The target was an acylphosphatase from Coriobacteriales, a member of an enzyme family that hydrolyses acyl phosphates.

Target sequence: MAAGAMDVDEVIARWDIDEPVRLALTFCGTVQGVGFRWTTQALARAAGVGGWVRNEDDGTVSSELQGTGHAVCRVLAGLRDQFADARSSYEFLRRMGLGFSVASCERMPLSGASSHPDLEVRA

Starting design, a 64-residue minibinder: QFKISKLSPKDKRMFAKHQLKFYKKYGADKEVLGDEEEDVDDEDVDKLSDKTVQKVLDFIEKNA

Structure prediction before any mutation:
């Protein structure tokens, strides 16, 4: 649907590195109304990733995630597993139209505010 | 537009079980279910009580 959108595994392959990163991401697809933001927060807490996640008026979810590249990518892999790659439940999730892509991903300078382990859910 | 209310009863149960499995994996199931505890069999979606299904779906809609 979104031309030029990336599969989340492509983002993981690029950013699964052993150094701190701050990534600004936009998620598109069926990402609102499914618990995406809360799931992101739970995954980030478990991984020690800081930042924020927000629903946008255009139906996308935007987020900034800060941690080691490995930790940020664990959050992304968890979102994939929950909302896109449900091997045993793929038929049911696909039938419901669940799935997401990454419309954009950009490395930002590190931020002291985003070094906190608790990810902020914005409106 | 995805809406939980438009899912079939079976798909509501499947979605709730899928989400509850995640919440249990990350230690968040008490926050979702409150002080009432229910042991659920991850392999048998039909054994999840209607009360538990509705609590999970309500939590998702409230925090969507």
């Amino acid at each position: 649907m979104a031309a030029g959108a990336m599969d989340v595994d492509e983002v993981i392959a690029r950013w699964d590195i052993d150094e701190p990163v701050r990534l600004a991401l936009t998620f598109c697809g069926t990402v609102q109304g499914v618990g995406f933001r809360w799931t992101t927060q739970a995954l980030a807490r478990a991984a020690g990733v800081g930042g924020w996640v927000r629903n946008e008026d255009d139906g996308t979810v935007s987020s900034e995630l800060q941690g080691t590249g490995h930790a940020v990518c664990r959050v992304l892999a968890g979102l994939r597993d929950q909302f896109a790659d449900a091997r045993s439940s793929y038929e049911f999730l696909r039938r419901m139209g669940l799935g997401f892509s990454v419309a954009s991903c950009e490395r930002m300078p590190l931020s002291g505010a985003s070094s906190h382990p608790d990810l902020e859910v914005r409106a | 537009q995805f809406k939980i209310s438009k899912l079939s009863p079976k798909d509501k149960r499947m979605f709730a079980k899928h989400q509850l499995k995640f919440y249990k994996k990350y230690g968040a199931d008490k926050e979702v279910l409150g002080d009432e505890e229910e042991d659920v069999d991850d392999e048998d979606v039909d054994k999840l009580s209607d009360k538990t299904v509705q609590k999970v779906l309500d939590f998702i809609e409230k925090n969507a």

The site on the target comprised a loop containing Gly33, Val34 and Gly35, a helix running through Arg37, Trp38 and Leu43, and further helical surface bearing Gln82, Phe92, Arg95 and Met96. The binder met it with two helices and with loops that included both chain ends. All structures and binding outcomes described here were computed, and none was measured. Each round was compared with the baseline, the best design up to that point.

Round 1 tested Q19F in the binder's first helix, and predicted affinity stayed about the same. Gln19 had hydrogen bonded to target Gln82 and the backbone of Val34, whereas Phe19 lay against target Val34, Gly35 and Phe83. Binder His18 also lost its contact with target Leu93 and the hydrogen bond from its own backbone to Gln82. The new nonpolar packing may have roughly offset these losses, and the change was not kept.

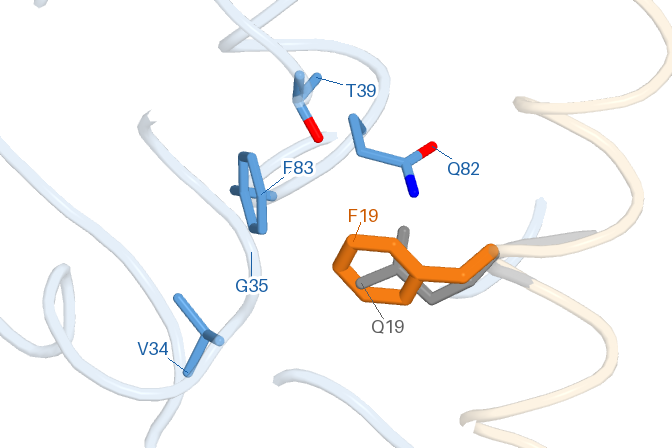
Q19F beside target Val34, Gly35, Gln82 and Phe83, with the old side chain in gray, the new one in orange and target residues in blue. Only one of the repeated predictions is pictured each time, with dashes for its possible hydrogen bonds; some don't hold up in repeat predictions, and the text doesn't count them.

Round 2 introduced H18M in the same helix, which destabilized the modelled complex. His18 had hydrogen bonded with target Gln82 through both its side chain and its backbone, while packing against Gln82, Phe92 and Leu93. Methionine retained only Phe92 and Leu93. Elsewhere, binder Phe15 lost target Leu98 and binder Glu31 reached target Trp38. A nonpolar chain seemed a poor substitute for a ring able to both pack and hydrogen bond, and His18 stayed.

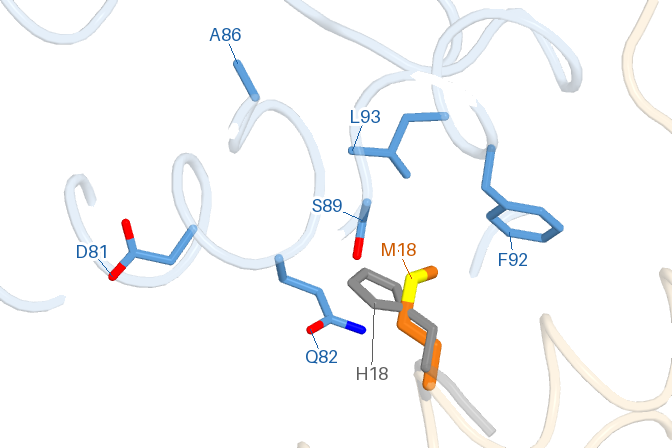
H18M with target Gln82, Ser89, Phe92 and Leu93.

With Y23I/A28G in place in round 3, the binder appeared to roughly match the baseline in predicted affinity. Ile23, in the first helix, rested on target Trp38 as the tyrosine had, suggesting that an aliphatic group could serve there. In the following loop, Gly28 gave up the alanine's contact with Trp38, and the backbone of binder His18 no longer bonded to target Gln82. Neither change was adopted.

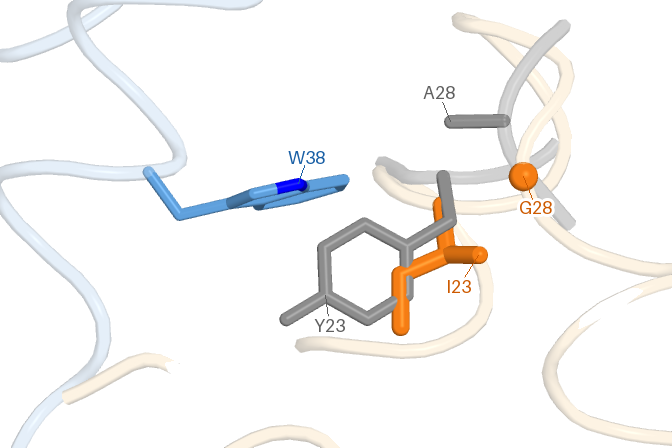
Y23I/A28G with target Trp38.

In round 4, the prediction flagged F15R/H18F, both in the first helix, as a possible affinity loss. Phe15 had sat among target Val34, Met96 and Leu98. Arginine hydrogen bonded to the Val34 backbone but packed only against Met96, bringing a charge to a nonpolar patch. Phe18 preserved the histidine's packing without its hydrogen bonds to target Gln82. Either change could have been responsible, and both were discarded.

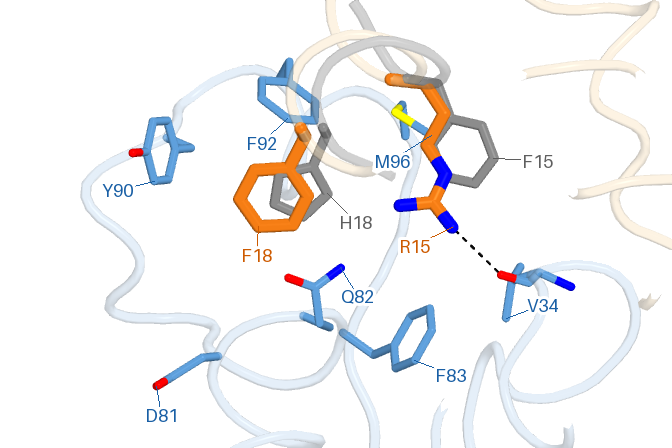
F15R/H18F with target Val34, Gln82, Phe92 and Met96.

Round 5 tested A28G alone, and predicted affinity was essentially unchanged. Removing the methyl group again ended this loop position's steady contact with target Trp38, implying that the contact contributed little. The starting design remained the baseline.

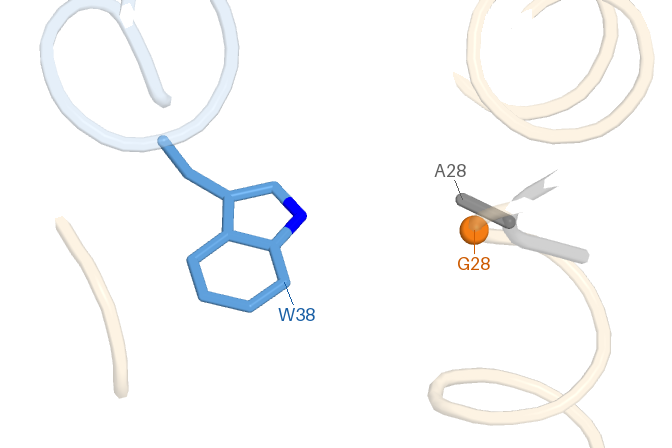
A28G with target Trp38.

Round 6 made A64S at the binder's C-terminus, which stabilized the modelled complex. Ala64 had touched target Gly33 and hydrogen bonded through its backbone to target Arg37 and Asn55. Serine preserved these interactions and added a hydrogen bond to the backbone of target Gly35. Its hydroxyl was probably small enough to reach the loop without displacing the chain end. This variant became the baseline.

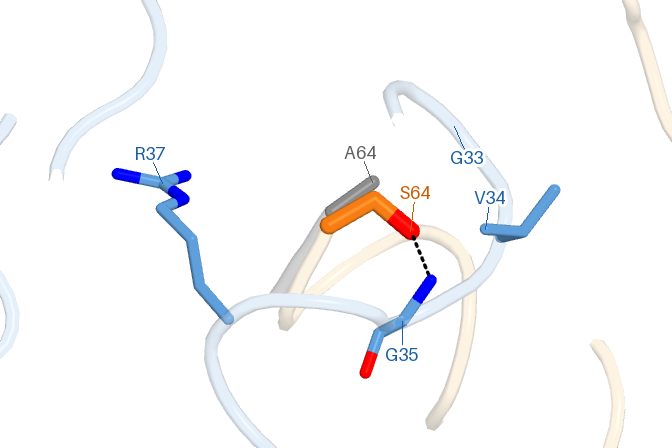
A64S with target Gly33, Val34, Gly35 and Arg37.

With I4Y/H18N in round 7, the binder was predicted to underperform the baseline by a wide margin. Ile4, in the N-terminal loop, had only grazed target Gly33, and Tyr4 formed a hydrogen bond to that residue's backbone. Asn18 still bonded to the target Gln82 backbone but lacked the histidine's packing against Gln82 and Phe92, while binder Phe15 lost target Val34. A hydrogen bond alone may therefore have been insufficient at position 18, although a cost from Tyr4 could not be excluded. The pair was dropped.

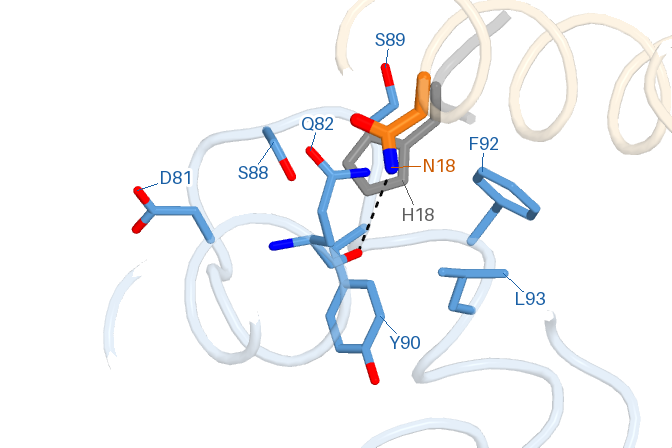
H18N with target Gln82, Ser89, Phe92 and Leu93.

In round 8, A28S was flagged as probably neutral for computed affinity. Ala28 had leaned on target Trp38, which the more polar serine hardly reached. As with glycine, weakening this loop contact seemed to matter little. Alanine was retained.

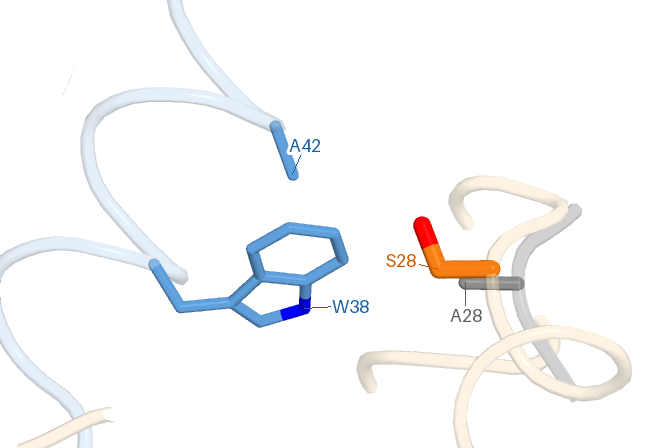
A28S with target Trp38 and Ala42.

Round 9 tested F59M/S64A, and predicted affinity went down. Phe59, in the second helix, had packed against target Trp38, but methionine made no lasting contact. Reverting to Ala64 removed the hydrogen bond to target Gly35. Binder Phe22 and Ala28 also lost Trp38, and binder Asp11 lost target Met96, although hydrogen bonds to target Val34 and Arg37 appeared elsewhere. Given round 6, the reversion probably explained at least part of the decline, leaving the share of Met59 uncertain. The baseline stood.

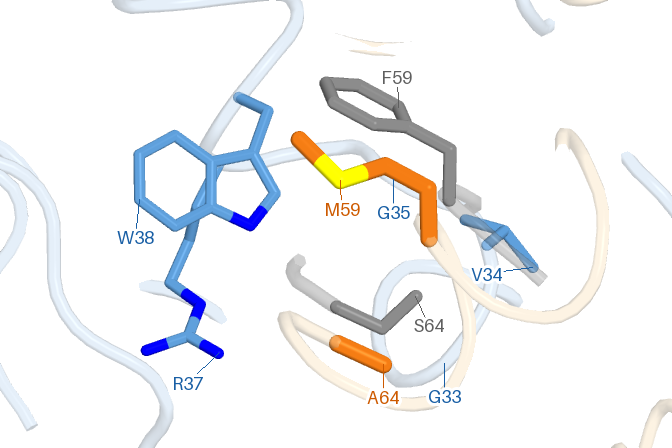
F59M/S64A with target Gly33, Gly35, Arg37 and Trp38.

Round 10 introduced F15D, which greatly destabilized the modelled complex. The ring's contacts with target Val34, Met96 and Leu98 disappeared. Asp15 instead touched target Phe92 and bonded through its backbone to target Tyr90, and binder Asp11, His18 and Phe22 each lost packing along the first helix. A short, charged side chain presumably left the hydrophobic patch unfilled and was costly to remove from water. Phe15 stayed.

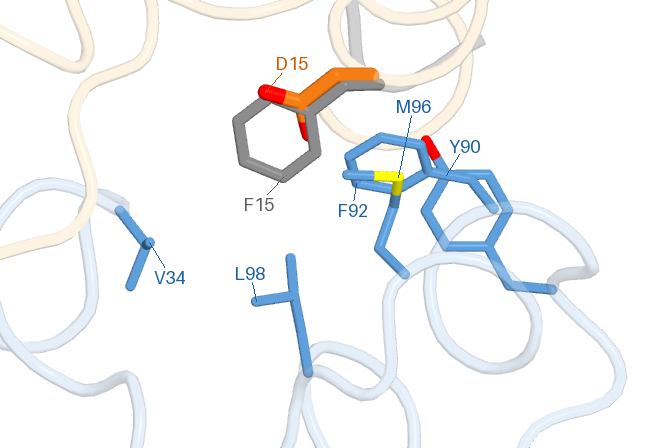
F15D with target Val34, Tyr90, Phe92, Met96 and Leu98.

With L7V/F22L in round 11, predicted binding appeared level with the baseline. Val7 maintained the N-terminal loop's contact with target Met96. In the first helix, Leu22 still met target Trp38, Thr39 and Gln82 but, unlike phenylalanine, missed Ala42 and Leu43. Neighbours may have compensated, since binder Tyr26 picked up Ala42 and binder Phe15 gained target Phe92 and Leu93. The changes were not carried forward.

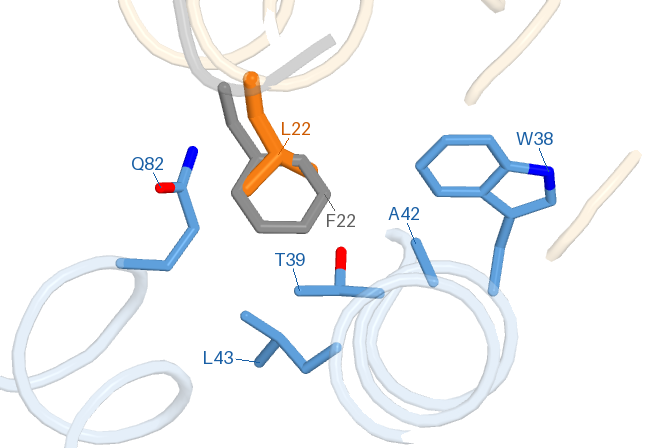
F22L with target Trp38, Thr39, Ala42, Leu43 and Gln82.

In round 12, the prediction flagged the loop changes E31Q/V45P as a possible affinity gain. The contacts did not explain it: residue 31 only brushed target Trp38 before and after, and residue 45 had no steady target contact in either form. Removing a charge or stiffening a loop with proline might have acted indirectly, but the changes were not tested separately. Both entered the baseline.

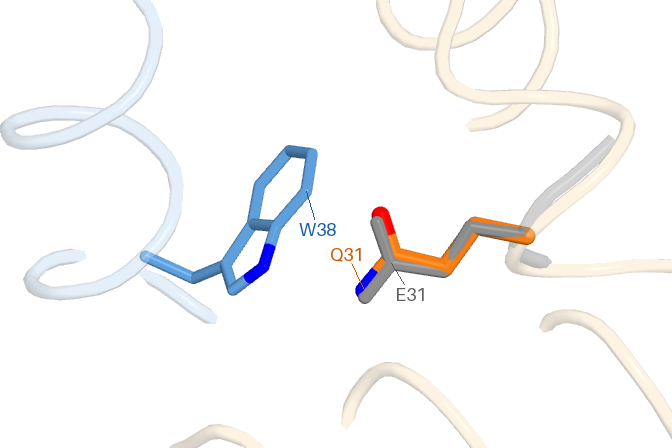
E31Q with target Trp38.

Round 13 tested Q19F/V56A, and predicted affinity went up. Position 19 exchanged a hydrogen bond to target Gln82 for aromatic packing against target Trp38. Position 56, in the second helix, had no steady target contact as valine or alanine. Binder Phe2 lost target Met96, binder Ala28 lost Trp38, and the binder's His18 backbone released Gln82. Because Q19F alone had been neutral in round 1, with different partners, the gain could not be assigned to it outright. The smaller Ala56 or the earlier changes may have let the ring settle differently. The pair was kept.

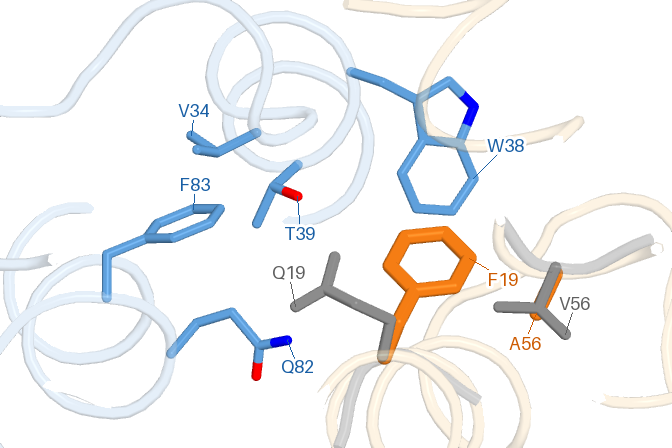
Q19F/V56A with target Val34, Trp38, Gln82 and Phe83.

Round 14 made F59D in the second helix, which destabilized the modelled complex. Aspartate scarcely reached target Trp38, where the phenyl ring had rested. Binder Phe22 lost Trp38 as well, and binder Phe2 lost target Gly33. New contacts from binder His18 and Phe19 evidently did not compensate, suggesting that the target's indole was better covered by a nonpolar group than approached by a carboxylate. Phe59 was retained.

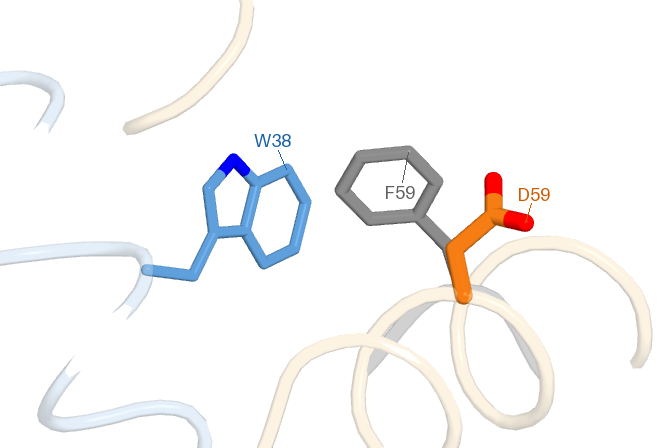
F59D with target Trp38.

With F19N/F59I in round 15, the binder fell far below the baseline in predicted affinity. Asn19 hydrogen bonded to target Gln82 instead of packing against target Trp38, while Ile59 still touched that tryptophan. Added contacts from binder Phe2, His18 and Ser64 did not rescue the variant. Taking both phenyl rings away from Trp38 was a plausible cause, though their separate contributions were unresolved. Neither change was kept.

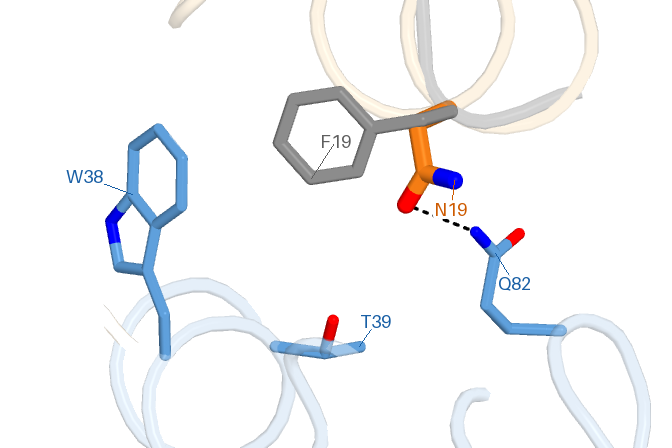
F19N with target Trp38, Thr39 and Gln82.

In round 16, F59W/N63I in the second helix was flagged for a possible large loss of computed affinity. Both positions contacted target Trp38 before and after, and only the contact of binder Phe2 with target Gly33 vanished, so the contacts offered little explanation. The bulkier indole or the branched isoleucine may have fitted poorly. The baseline was unchanged.

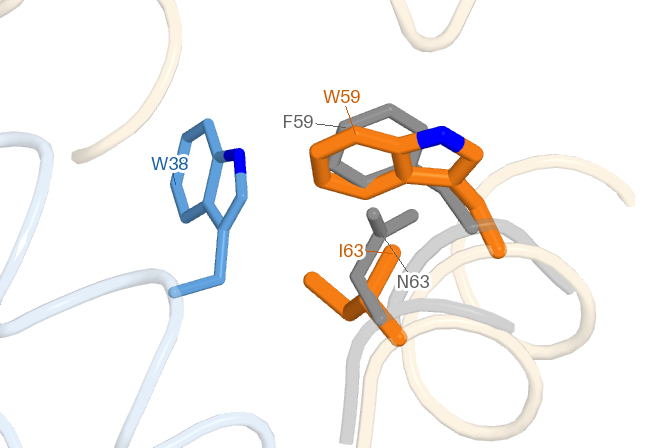
F59W/N63I with target Trp38.

The best design overall came from round 13 and carried Q19F/E31Q/V45P/V56A/A64S. It was predicted to bind far better than the starting design, and its interface was modelled with confidence.

Final sequence: QFKISKLSPKDKRMFAKHFLKFYKKYGADKQVLGDEEEDVDDEDPDKLSDKTVQKALDFIEKNS

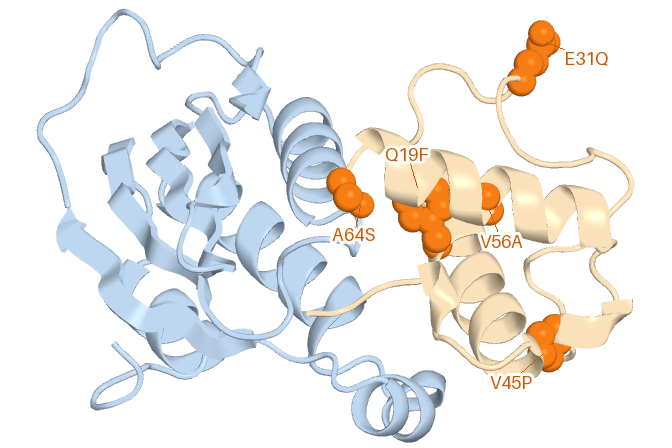
The final complex, with the target in pale blue, the binder in pale orange and side chains that differ from the start as orange spheres.

Taken together, the predictions favored a binder that surrounded target Trp38 with largely nonpolar side chains, supplied here by Phe19, Phe22, Tyr23 and Phe59, with Asn63 alongside. They also favored a large hydrophobic residue at binder position 15 against target Val34, Met96 and Leu98, a histidine at 18 that both bonded to target Gln82 and packed against Phe92, and a small hydroxyl at 64 for the target Gly35 backbone. Binder Phe2, Tyr26, Ile60 and the salt bridge from Asp11 to target Arg95 remained in the interface but were never varied.

Smaller hydrophobic residues were tolerated at binder positions 7, 22 and 23 in the pairs tested, as were glycine and serine at 28, while Gln31 with Pro45, and Phe19 with Ala56, were supported only as pairs. The predictions argued against charge at 15 or 59, and against giving up either packing or hydrogen bonding at 18. Every variant that replaced Phe59 also fared worse, although only aspartate was tested there alone.